A phenylalanine, set beside a leucine on a helix, is the landmark of this site on the target, a D-Ala-D-Ala carboxypeptidase family metallohydrolase from Cetobacterium. The binder is a 71-residue minibinder. Every structure and every change in binding below is computed, and none is measured in a laboratory.

Target sequence: MNKKISNYFSEKESIKSSTGDRLGIKNVVPENLKKIVAYTAARMDTVRLFLNVPCTVNSFYRNLQLNNAVGGSKTSDHMNGRAIDFVPVGMNLREAYNKIKNSGLSYDQLIIYPNQRFIHISFKDDITTERKMAFEK

Starting binder: MEINFEFFDGKELMYLAENLINAVANFLRKKGLGGEKEVEKLEREFERAEYDDEKYKKIYEKAKELMLKYQ

Predicted structure:
């Protein structure tokens, strides 16, 4: 059953991985991270509202096995459910990145990946400690 | 549309409301679209909310409606 965890995002989106499916890796949000994942999804709702276009989730929560399989950093914010990789649908990627960057919305990291054609966004539990770091990789 | 408060307490709701208010204020002022009095009212409501979950939720919904109105 595909339950909503925020206004725009679902439980299935929170664990989505084509790599995990191909390799048979079971990627499930542990109970102690469900609140964090829901909060991150709610923060992304605000980004989605601001952009006013659909946002396809490429990657959200990754367990350790999945993170290793995709070559993720050992300190990846995806492993704690605090980061989302997404693609704006019907809006130029650079335009979406710039809109978020100039929006007054808070975030910890905002990273555009023009070659891989997605945006990575991350948040902290305490919004007052978010770094608002925006850059290209 | 409602945030699922089963997962959140007043602190998380406060952060969500404040973050959206700040974005709406930035959007309206940068575009010169008006709505400044409406945003100032929401900012005052936020300052008075004192960790009341229902107030933060209502403020978030009003900020969302204001954003949608001017987009």
């Amino acid at each position: 059953m595909n339950k909503k965890i925020s206004n725009y995002f679902s439980e299935k989106e929170s664990i989505k991985s084509s790599t995990g499916d191909r390799l048979g890796i079971k990627n499930v949000v542990p109970e102690n991270l469900k609140k964090i994942v829901a909060y991150t999804a709610a923060r992304m709702d605000t980004v989605r509202l601001f952009l006013n276009v659909p946002c396809t989730v490429n990657s959200f929560y990754r367990n350790l096995q999945l993170n290793n399989a995709v070559g993720g950093s050992k300190t990846s914010d995806h492993m704690n459910g605090r980061a989302i990789d997404f693609v704006p649908v019907g809006m130029n990627l650079r335009e979406a990145y710039n809109k978020i960057k100039n929006s007054g919305l808070s975030y910890d990291q905002l990273i555009i990946y023009p070659n891989q054609r997605f945006i990575h966004i991350s948040f902290k539990d305490d919004i007052t400690t978010e770094r608002k770091m925006a850059f290209e990789k | 549309m409602e945030i699922n408060f089963e997962f959140f307490d007043g602190k998380e709701l406060m952060y969500l409301a404040e973050n959206l208010i700040n974005a709406v204020a930035n959007f309206l002022r940068k575009k010169g679209l008006g709505g400044e009095k409406e945003v100032e009212k929401l900012e005052r409501e936020f300052e008075r909310a004192e960790y009341d979950d229902e107030k933060y939720k209502k403020i978030y919904e009003k900020a969302k409606e204001l954003m949608l109105k001017y987009q």

Initially, the binder's opening loop lies by target Ala38 and Tyr39, its first helix spans the site from Tyr39 to Leu105, and its third helix meets Thr46, Leu49 and that phenylalanine, Phe50. Each design makes substitutions in the baseline, the best binder so far, and is compared with it.

## Design 1

Problem: After Tyr60Phe/Met67Pro, is the binder predicted to bind more or less avidly?

Solution: Far less avidly, it seems, and it cannot be placed with confidence. Phenylalanine lacks the hydroxyl that bonds binder Tyr60 to target Thr46. Proline removes the methionine resting against target Phe50 and may distort the third helix. Either could be responsible.

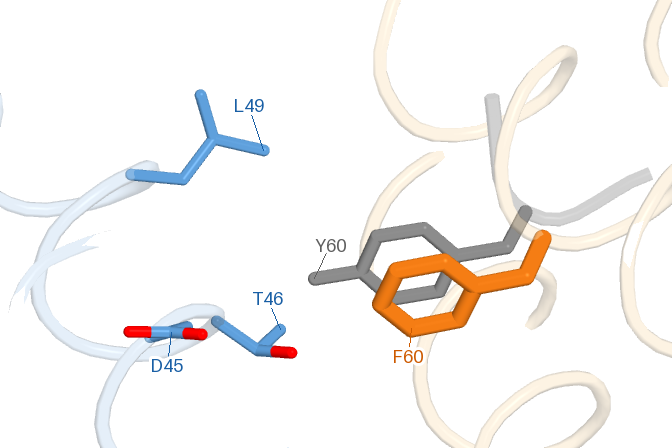
Tyr60Phe near target Thr46 and Leu49, with the old side chain gray, the new one orange and target residues blue. In every panel, a dashed line is a polar contact in that particular model; the description keeps to bonds found in a majority of the models.

## Design 2

Problem: Is the Met1Ile/Leu16Asp variant predicted to bind more strongly?

Solution: No, it appears to bind far more weakly, with no reliable pose. In the baseline, binder Met1 meets target Asn7 and Tyr8, while Leu16 nestles against target Tyr39, Ala42 and Arg43. Burying a charge there is plausibly the greater cost.

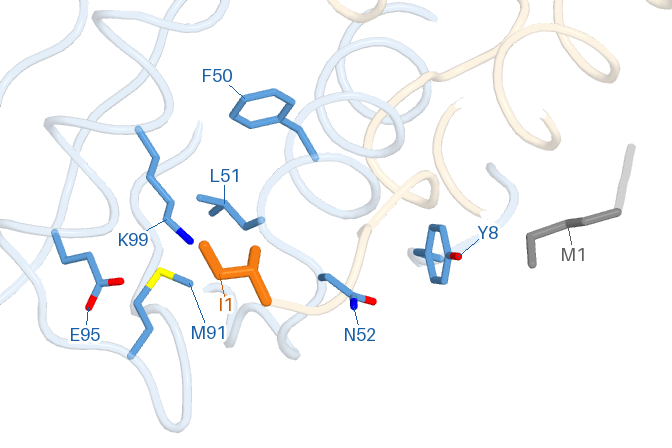
Met1Ile, laid onto the earlier pose, with target Tyr8, Phe50 and Asn52.

## Design 3

Problem: Determine whether Ala23Tyr/Phe27Leu retains, exceeds or falls short of the baseline's predicted binding.

Solution: It falls far short, and its placement is uncertain. Binder Ala23 sits against target Leu105, where a tyrosine may not fit. Leucine also takes away the ring that binder Phe27 offers target Phe50.

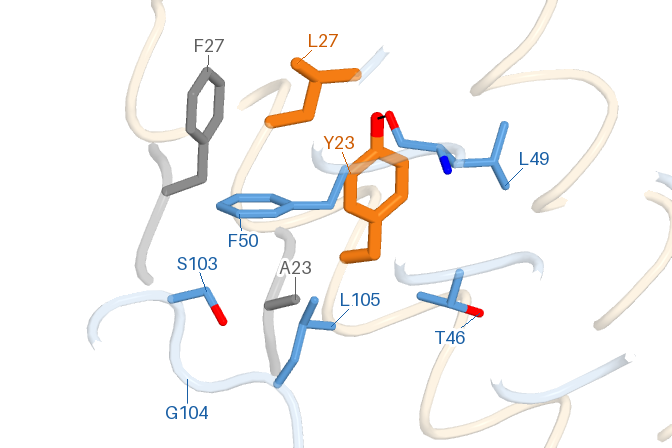
Ala23Tyr/Phe27Leu with target Phe50 and Leu105.

## Design 4

Problem: After Ile3Leu/Phe8Ile, is the modelled binding more or less avid?

Solution: More avid, it seems, and this becomes the baseline. The loop contacts hardly explain it: binder position 3 still only grazes target Asn7, and Ile8 touches target Ala38, Tyr39 and Ala42 more lightly than phenylalanine does.

The binder may settle differently overall. Its Glu12 loses a salt bridge to target Lys35, but its Glu6 pairs with Lys3, its Ala23 reaches Phe50 and its Asn26 bonds to the Asn102 backbone.

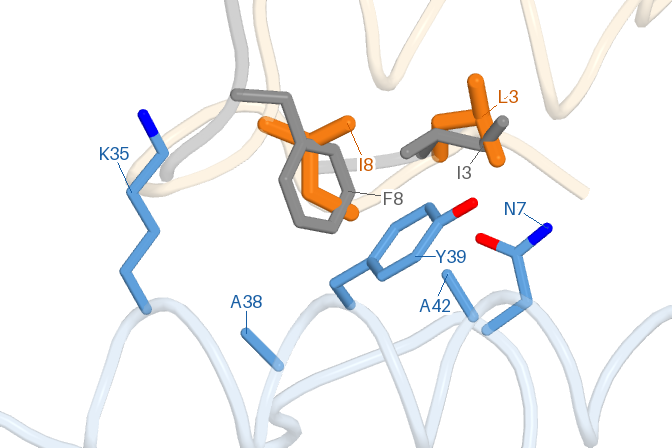
Ile3Leu/Phe8Ile with target Asn7, Ala38, Tyr39 and Ala42.

## Design 5

Problem: Is Phe7His/Asp9Met expected to strengthen binding?

Solution: No, it appears comparable, so the baseline stands. Binder Phe7 lies against target Lys35 and Ala38, and Asp9 forms a salt bridge with Lys35. Neither replacement keeps a steady contact, suggesting that these interactions contribute little here.

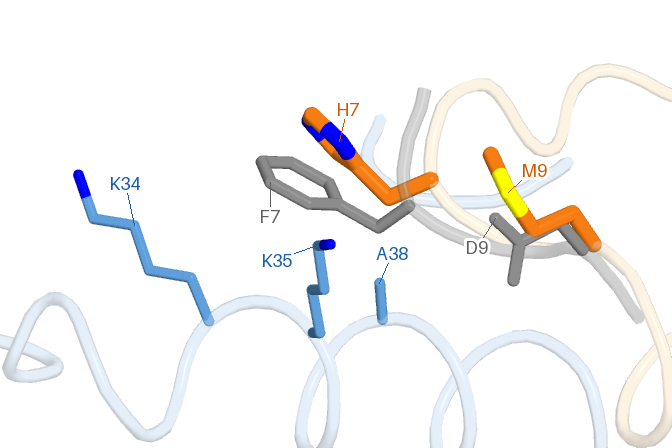
Phe7His/Asp9Met with target Lys35 and Ala38.

## Design 6

Problem: Determine whether Met1Ala/Val24Asp retains, exceeds or falls short of the baseline's computed binding.

Solution: It falls short. Binder position 1 has no lasting contact before or after, which points to the aspartate, a poor partner for an aromatic ring. The contact of binder Val24 with target Phe50 disappears, as does that of Ala23, and binder Asn26 loses its bonds to the target backbone.

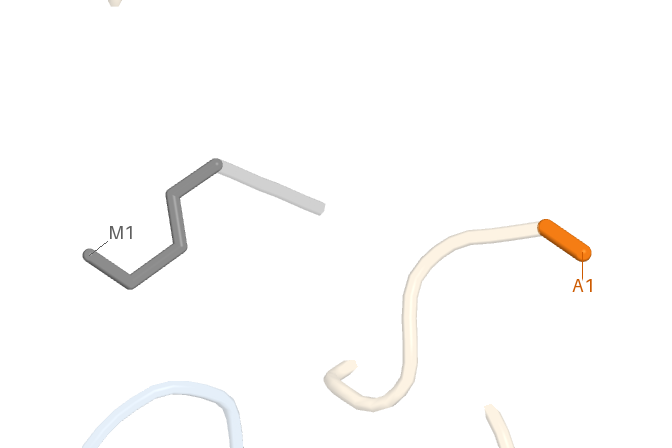
Met1Ala, with the old binder laid onto the new pose and no target residue close enough to draw.

## Design 7

Problem: After Glu6Asp/Ile8Phe, is the binder expected to bind more or less avidly?

Solution: Apparently neither; binding looks unchanged. The restored binder Phe8 fits closely against target Ala38, Tyr39 and Ala42, and the Glu12 salt bridge to target Lys35 returns. However, the shorter Asp6 misses target Lys3, and binder Ala23 and Asn26 lose contacts. Gains and losses may cancel, and the baseline keeps Ile8.

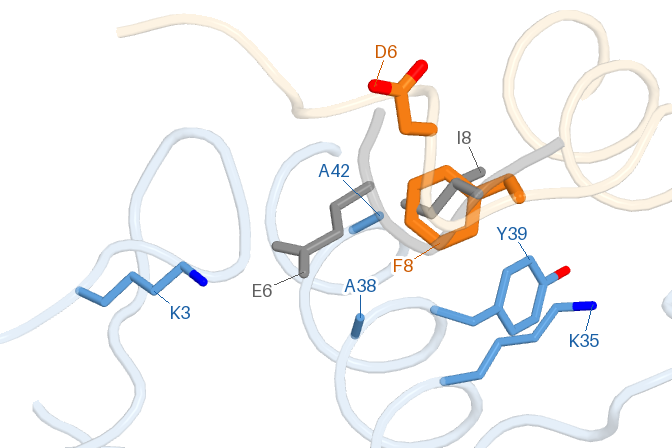
Glu6Asp/Ile8Phe with target Lys3, Ala38, Tyr39 and Ala42.

## Design 8

Problem: Is the Tyr60Ser/Gln71Leu variant predicted to bind more strongly?

Solution: No, it appears far weaker, with no dependable pose. Serine is probably too short to inherit binder Tyr60's bond to target Thr46. Leucine has no amide to match binder Gln71, which bonds to the target backbone at Leu49 and Phe50.

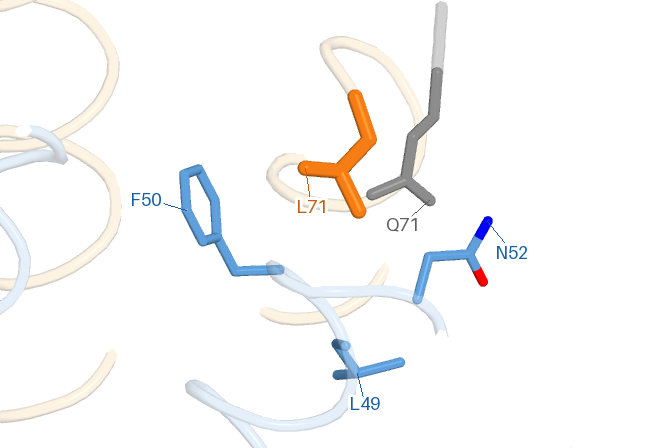
Gln71Leu with target Leu49, Phe50 and Asn52.

## Design 9

Problem: Determine whether Met1Gln/Phe7Leu retains, exceeds or falls short of the baseline's modelled binding.

Solution: It retains it, without displacing the baseline. Binder position 1 stays disengaged, and Leu7 keeps the contact with target Ala38 while giving up Lys35. A ring at position 7 seems dispensable here.

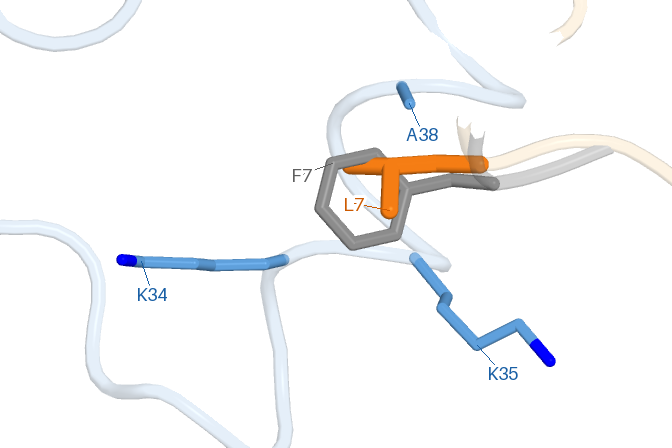
Phe7Leu with target Lys35 and Ala38.

## Design 10

Problem: After Tyr15Lys/Ala23Ile, is predicted binding more or less avid?

Solution: Far less avid, it seems. Binder Tyr15 bonds to target Asp126 and covers Ile127, whereas lysine only skims them. Ile23 meets target Gly104 and Leu105 but loses Phe50. Binder Asn19, Leu20 and Asn26 also lose contacts, as though the bulkier residue props the helix away.

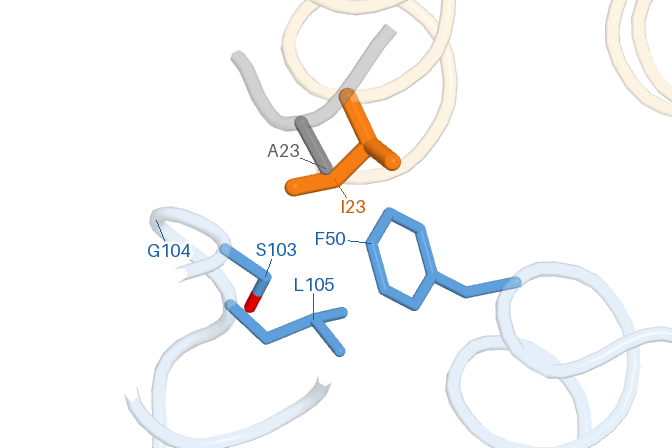
Ala23Ile with target Phe50, Gly104 and Leu105.

## Design 11

Problem: Is Phe27Trp/Met67Ala expected to strengthen binding?

Solution: No, it appears to weaken it greatly. Binder Trp27 engages target Phe50 more fully than phenylalanine does, but Ala67 no longer reaches that ring, and binder Gln71 loses its bond to the Phe50 backbone. A larger neighbour apparently cannot replace a long side chain at 67, or itself disturbs the fit.

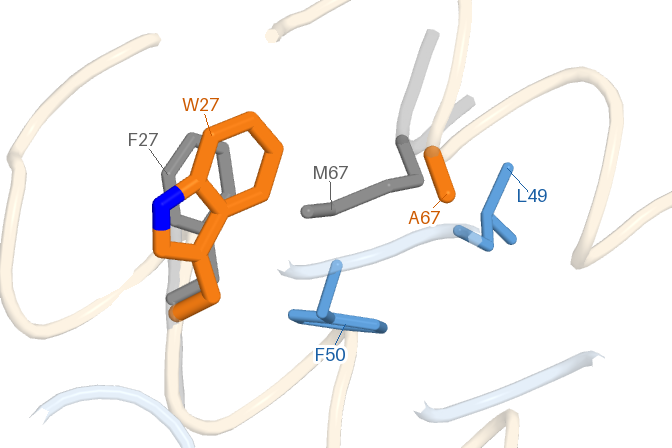
Phe27Trp/Met67Ala with target Leu49 and Phe50.

## Design 12

Problem: Determine whether Asn4Gln/Leu16Gly retains, exceeds or falls short of the baseline's predicted binding.

Solution: It falls far short, and no trustworthy pose emerges. Binder Asn4 only brushes the target's N-terminal loop, so glycine is the likelier cause. It strips away the side chain against target Tyr39, Ala42 and Arg43, and tends to destabilize helices.

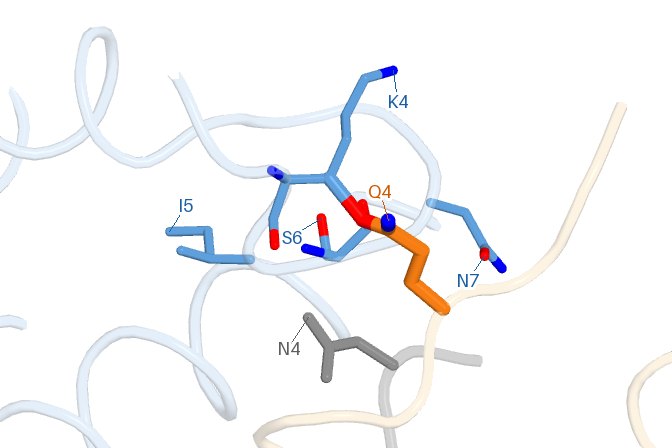
Asn4Gln with target Lys4, Ser6 and Asn7.

## Design 13

Problem: After Tyr15Trp/Leu16Tyr, is the binder predicted to bind more or less avidly?

Solution: Far less avidly, it seems. Binder Tyr16 keeps leucine's partners, while Trp15 lies against target Ile127 and Thr128 and gives up the bond to Asp126. The binder's loop shifts too, losing salt bridges to target Lys3 and Lys35. Adjacent enlarged side chains may be hard to accommodate.

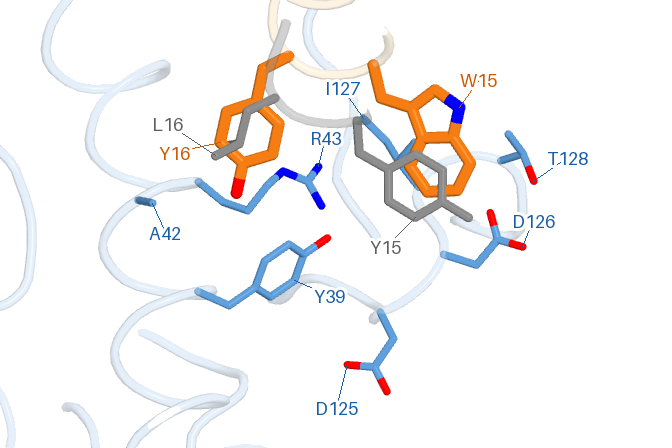
Tyr15Trp/Leu16Tyr with target Tyr39, Ala42, Asp126 and Ile127.

## Design 14

Problem: Is the Phe7Gln/Asn19Thr variant predicted to bind more strongly?

Solution: No, it appears comparable, and the baseline stands. Binder Gln7 still meets target Ala38. Thr19 keeps target Ile127 but loses Leu105 and the bond to the Ser106 backbone. Binder Tyr60's bond to target Thr46 also goes, so neither bond seems indispensable, though closer contact between binder Phe27 and target Phe50 may compensate.

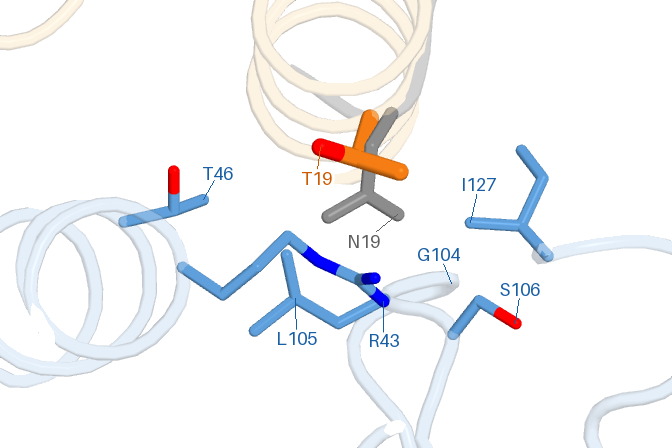
Asn19Thr with target Leu105, Ser106 and Ile127.

## Design 15

Problem: Determine whether Leu16Tyr/Met67Leu retains, exceeds or falls short of the baseline's computed binding.

Solution: It exceeds it and becomes the baseline. Binder Tyr16 keeps nonpolar contact with target Ala42 and Arg43 and adds a hydrogen bond to the Ala42 backbone. Leu67 preserves the contact with target Phe50, while binder Tyr15 trades target Asp126 for Thr128.

The new bond is an appealing explanation, but neither substitution is tested alone. Design 13 also has Tyr16, so its benefit, if any, seems to depend on the surrounding residues.

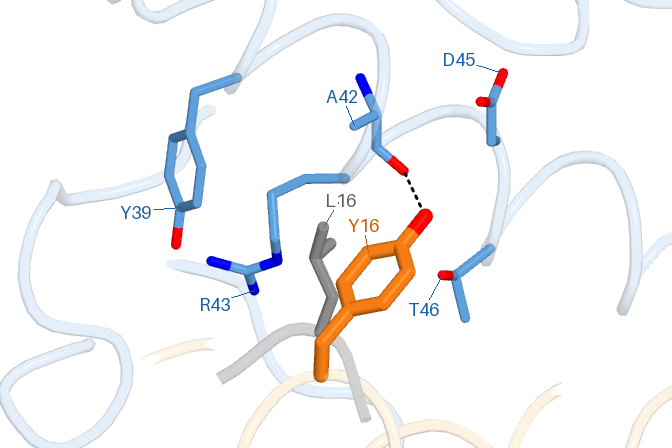
Leu16Tyr with target Tyr39, Ala42 and Arg43.

## Design 16

Problem: After Asn4Asp/Leu20Met, is the modelled binding more or less avid?

Solution: Far less avid, it seems, with the pose left in doubt. Binder Asn4 bonds to target Asn7 through backbone, which aspartate could also do, and Leu20 rests on target Thr46. The contacts do not explain so large a loss, although the new charge or methionine's different shape may matter.

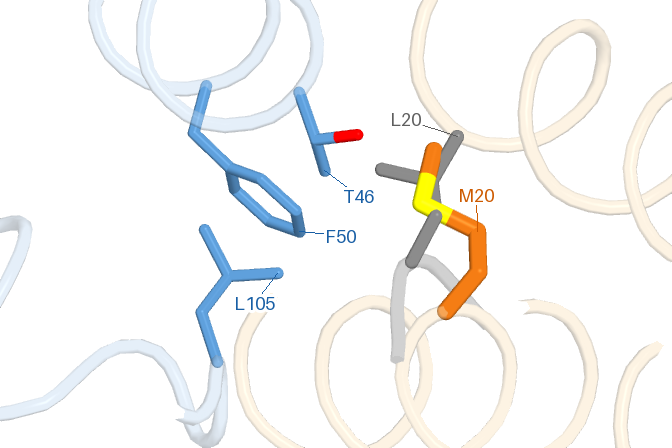
Leu20Met with target Thr46, Phe50 and Leu105.

## Design 17

Problem: Is Tyr15Asp/Asn19Gln expected to strengthen binding?

Solution: No, it appears to weaken it. Binder Gln19 keeps asparagine's contacts, including the bond to the target Ser106 backbone. Asp15 only skims target Ile127 and loses Thr128, and binder Tyr16's bond moves from target Ala42 to Asn7. Replacing a broad ring with a small charged group is the likelier cause.

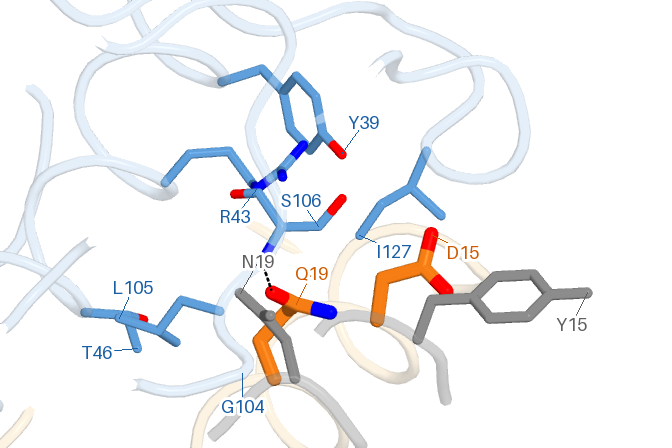
Tyr15Asp/Asn19Gln with target Tyr39, Ser106 and Ile127.

## Design 18

Problem: Determine whether Phe7Met/Tyr15Phe retains, exceeds or falls short of the baseline's predicted binding.

Solution: It falls far short and cannot be placed reliably. Binder Phe7 now lies against target Ile5 and Ala38 and may matter more than before. Tyr15 covers target Ile127 and Thr128 but shows no hydrogen bond in this baseline, so its contacts do not explain why losing the hydroxyl would hurt.

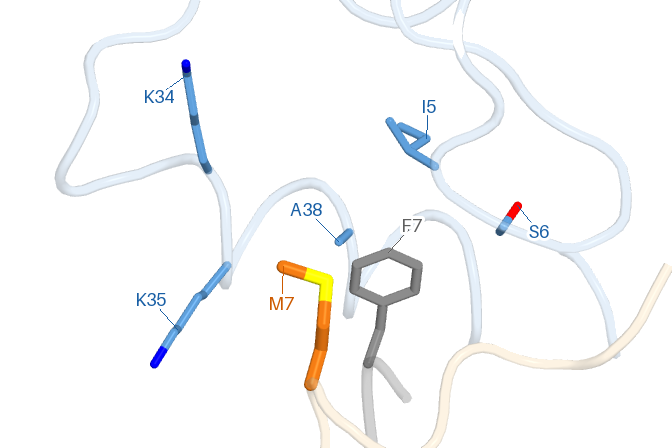
Phe7Met with target Ile5 and Ala38.

## Design 19

Problem: After Phe7Leu/Tyr16Arg, is the binder expected to bind more or less avidly?

Solution: Far less avidly, it seems. Binder Arg16 makes no lasting contact, perhaps because target Arg43 repels it, and Leu7 moves from target Ile5 and Ala38 to Lys35 and Tyr39. Design 9 tolerates Leu7, on an earlier baseline, which makes arginine the stronger suspect.

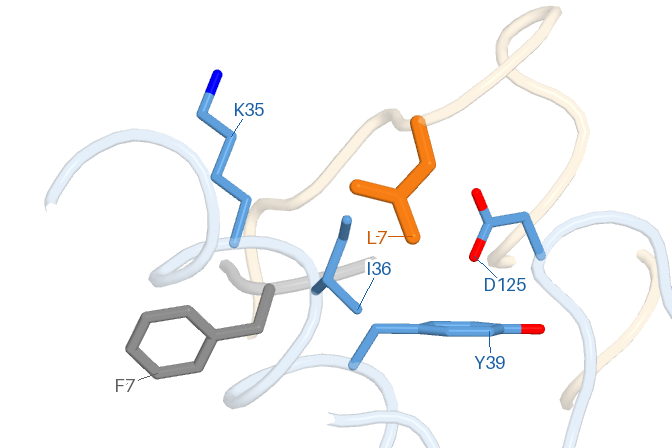
Phe7Leu, with the old binder laid onto the new pose, near target Lys35 and Tyr39.

## What the target wants

The best binder is design 15, which carries Ile3Leu/Phe8Ile/Leu16Tyr/Met67Leu. Its modelled interface is confident, and it is predicted to bind far better than the starting binder.

Final binder: MELNFEFIDGKELMYYAENLINAVANFLRKKGLGGEKEVEKLEREFERAEYDDEKYKKIYEKAKELLLKYQ

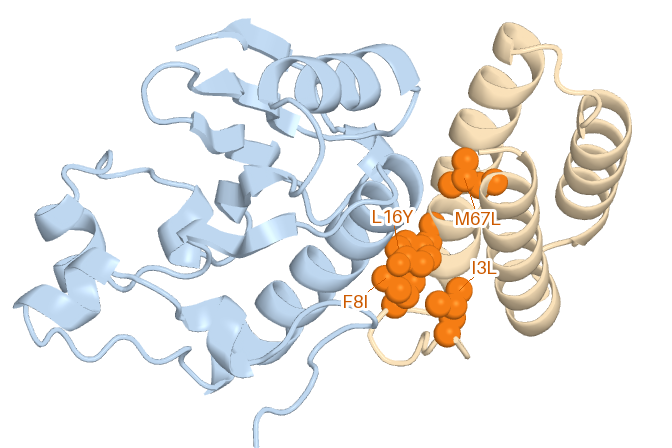
The final complex, with the target pale blue, the binder pale orange and side chains that differ from the start as orange spheres.

Because the substitutions come in pairs, each preference is an inference. The predictions favor a nonpolar surround for target Phe50, supplied by a small alanine at binder position 23, valine at 24, phenylalanine at 27, and leucine or methionine at 67. Alongside, they favor keeping binder Leu20 and Tyr60 against target Thr46, and Gln71 for bonding to the target backbone.

Against target Ala42 and Arg43, they favor a sizeable uncharged residue at binder position 16, with tyrosine in the best design. Over target Ile127 they favor Tyr15, since every design replacing it fares worse. Binder positions 7, 8, 9 and 19 appear more forgiving, at least on the earlier baseline, and the loop's salt bridges seem expendable.

The changes to avoid, by these predictions, are charge at binder positions 15, 16 or 24, bulk at 23, much smaller side chains at 16, 60 or 67, and glycine or proline within the contacting helices.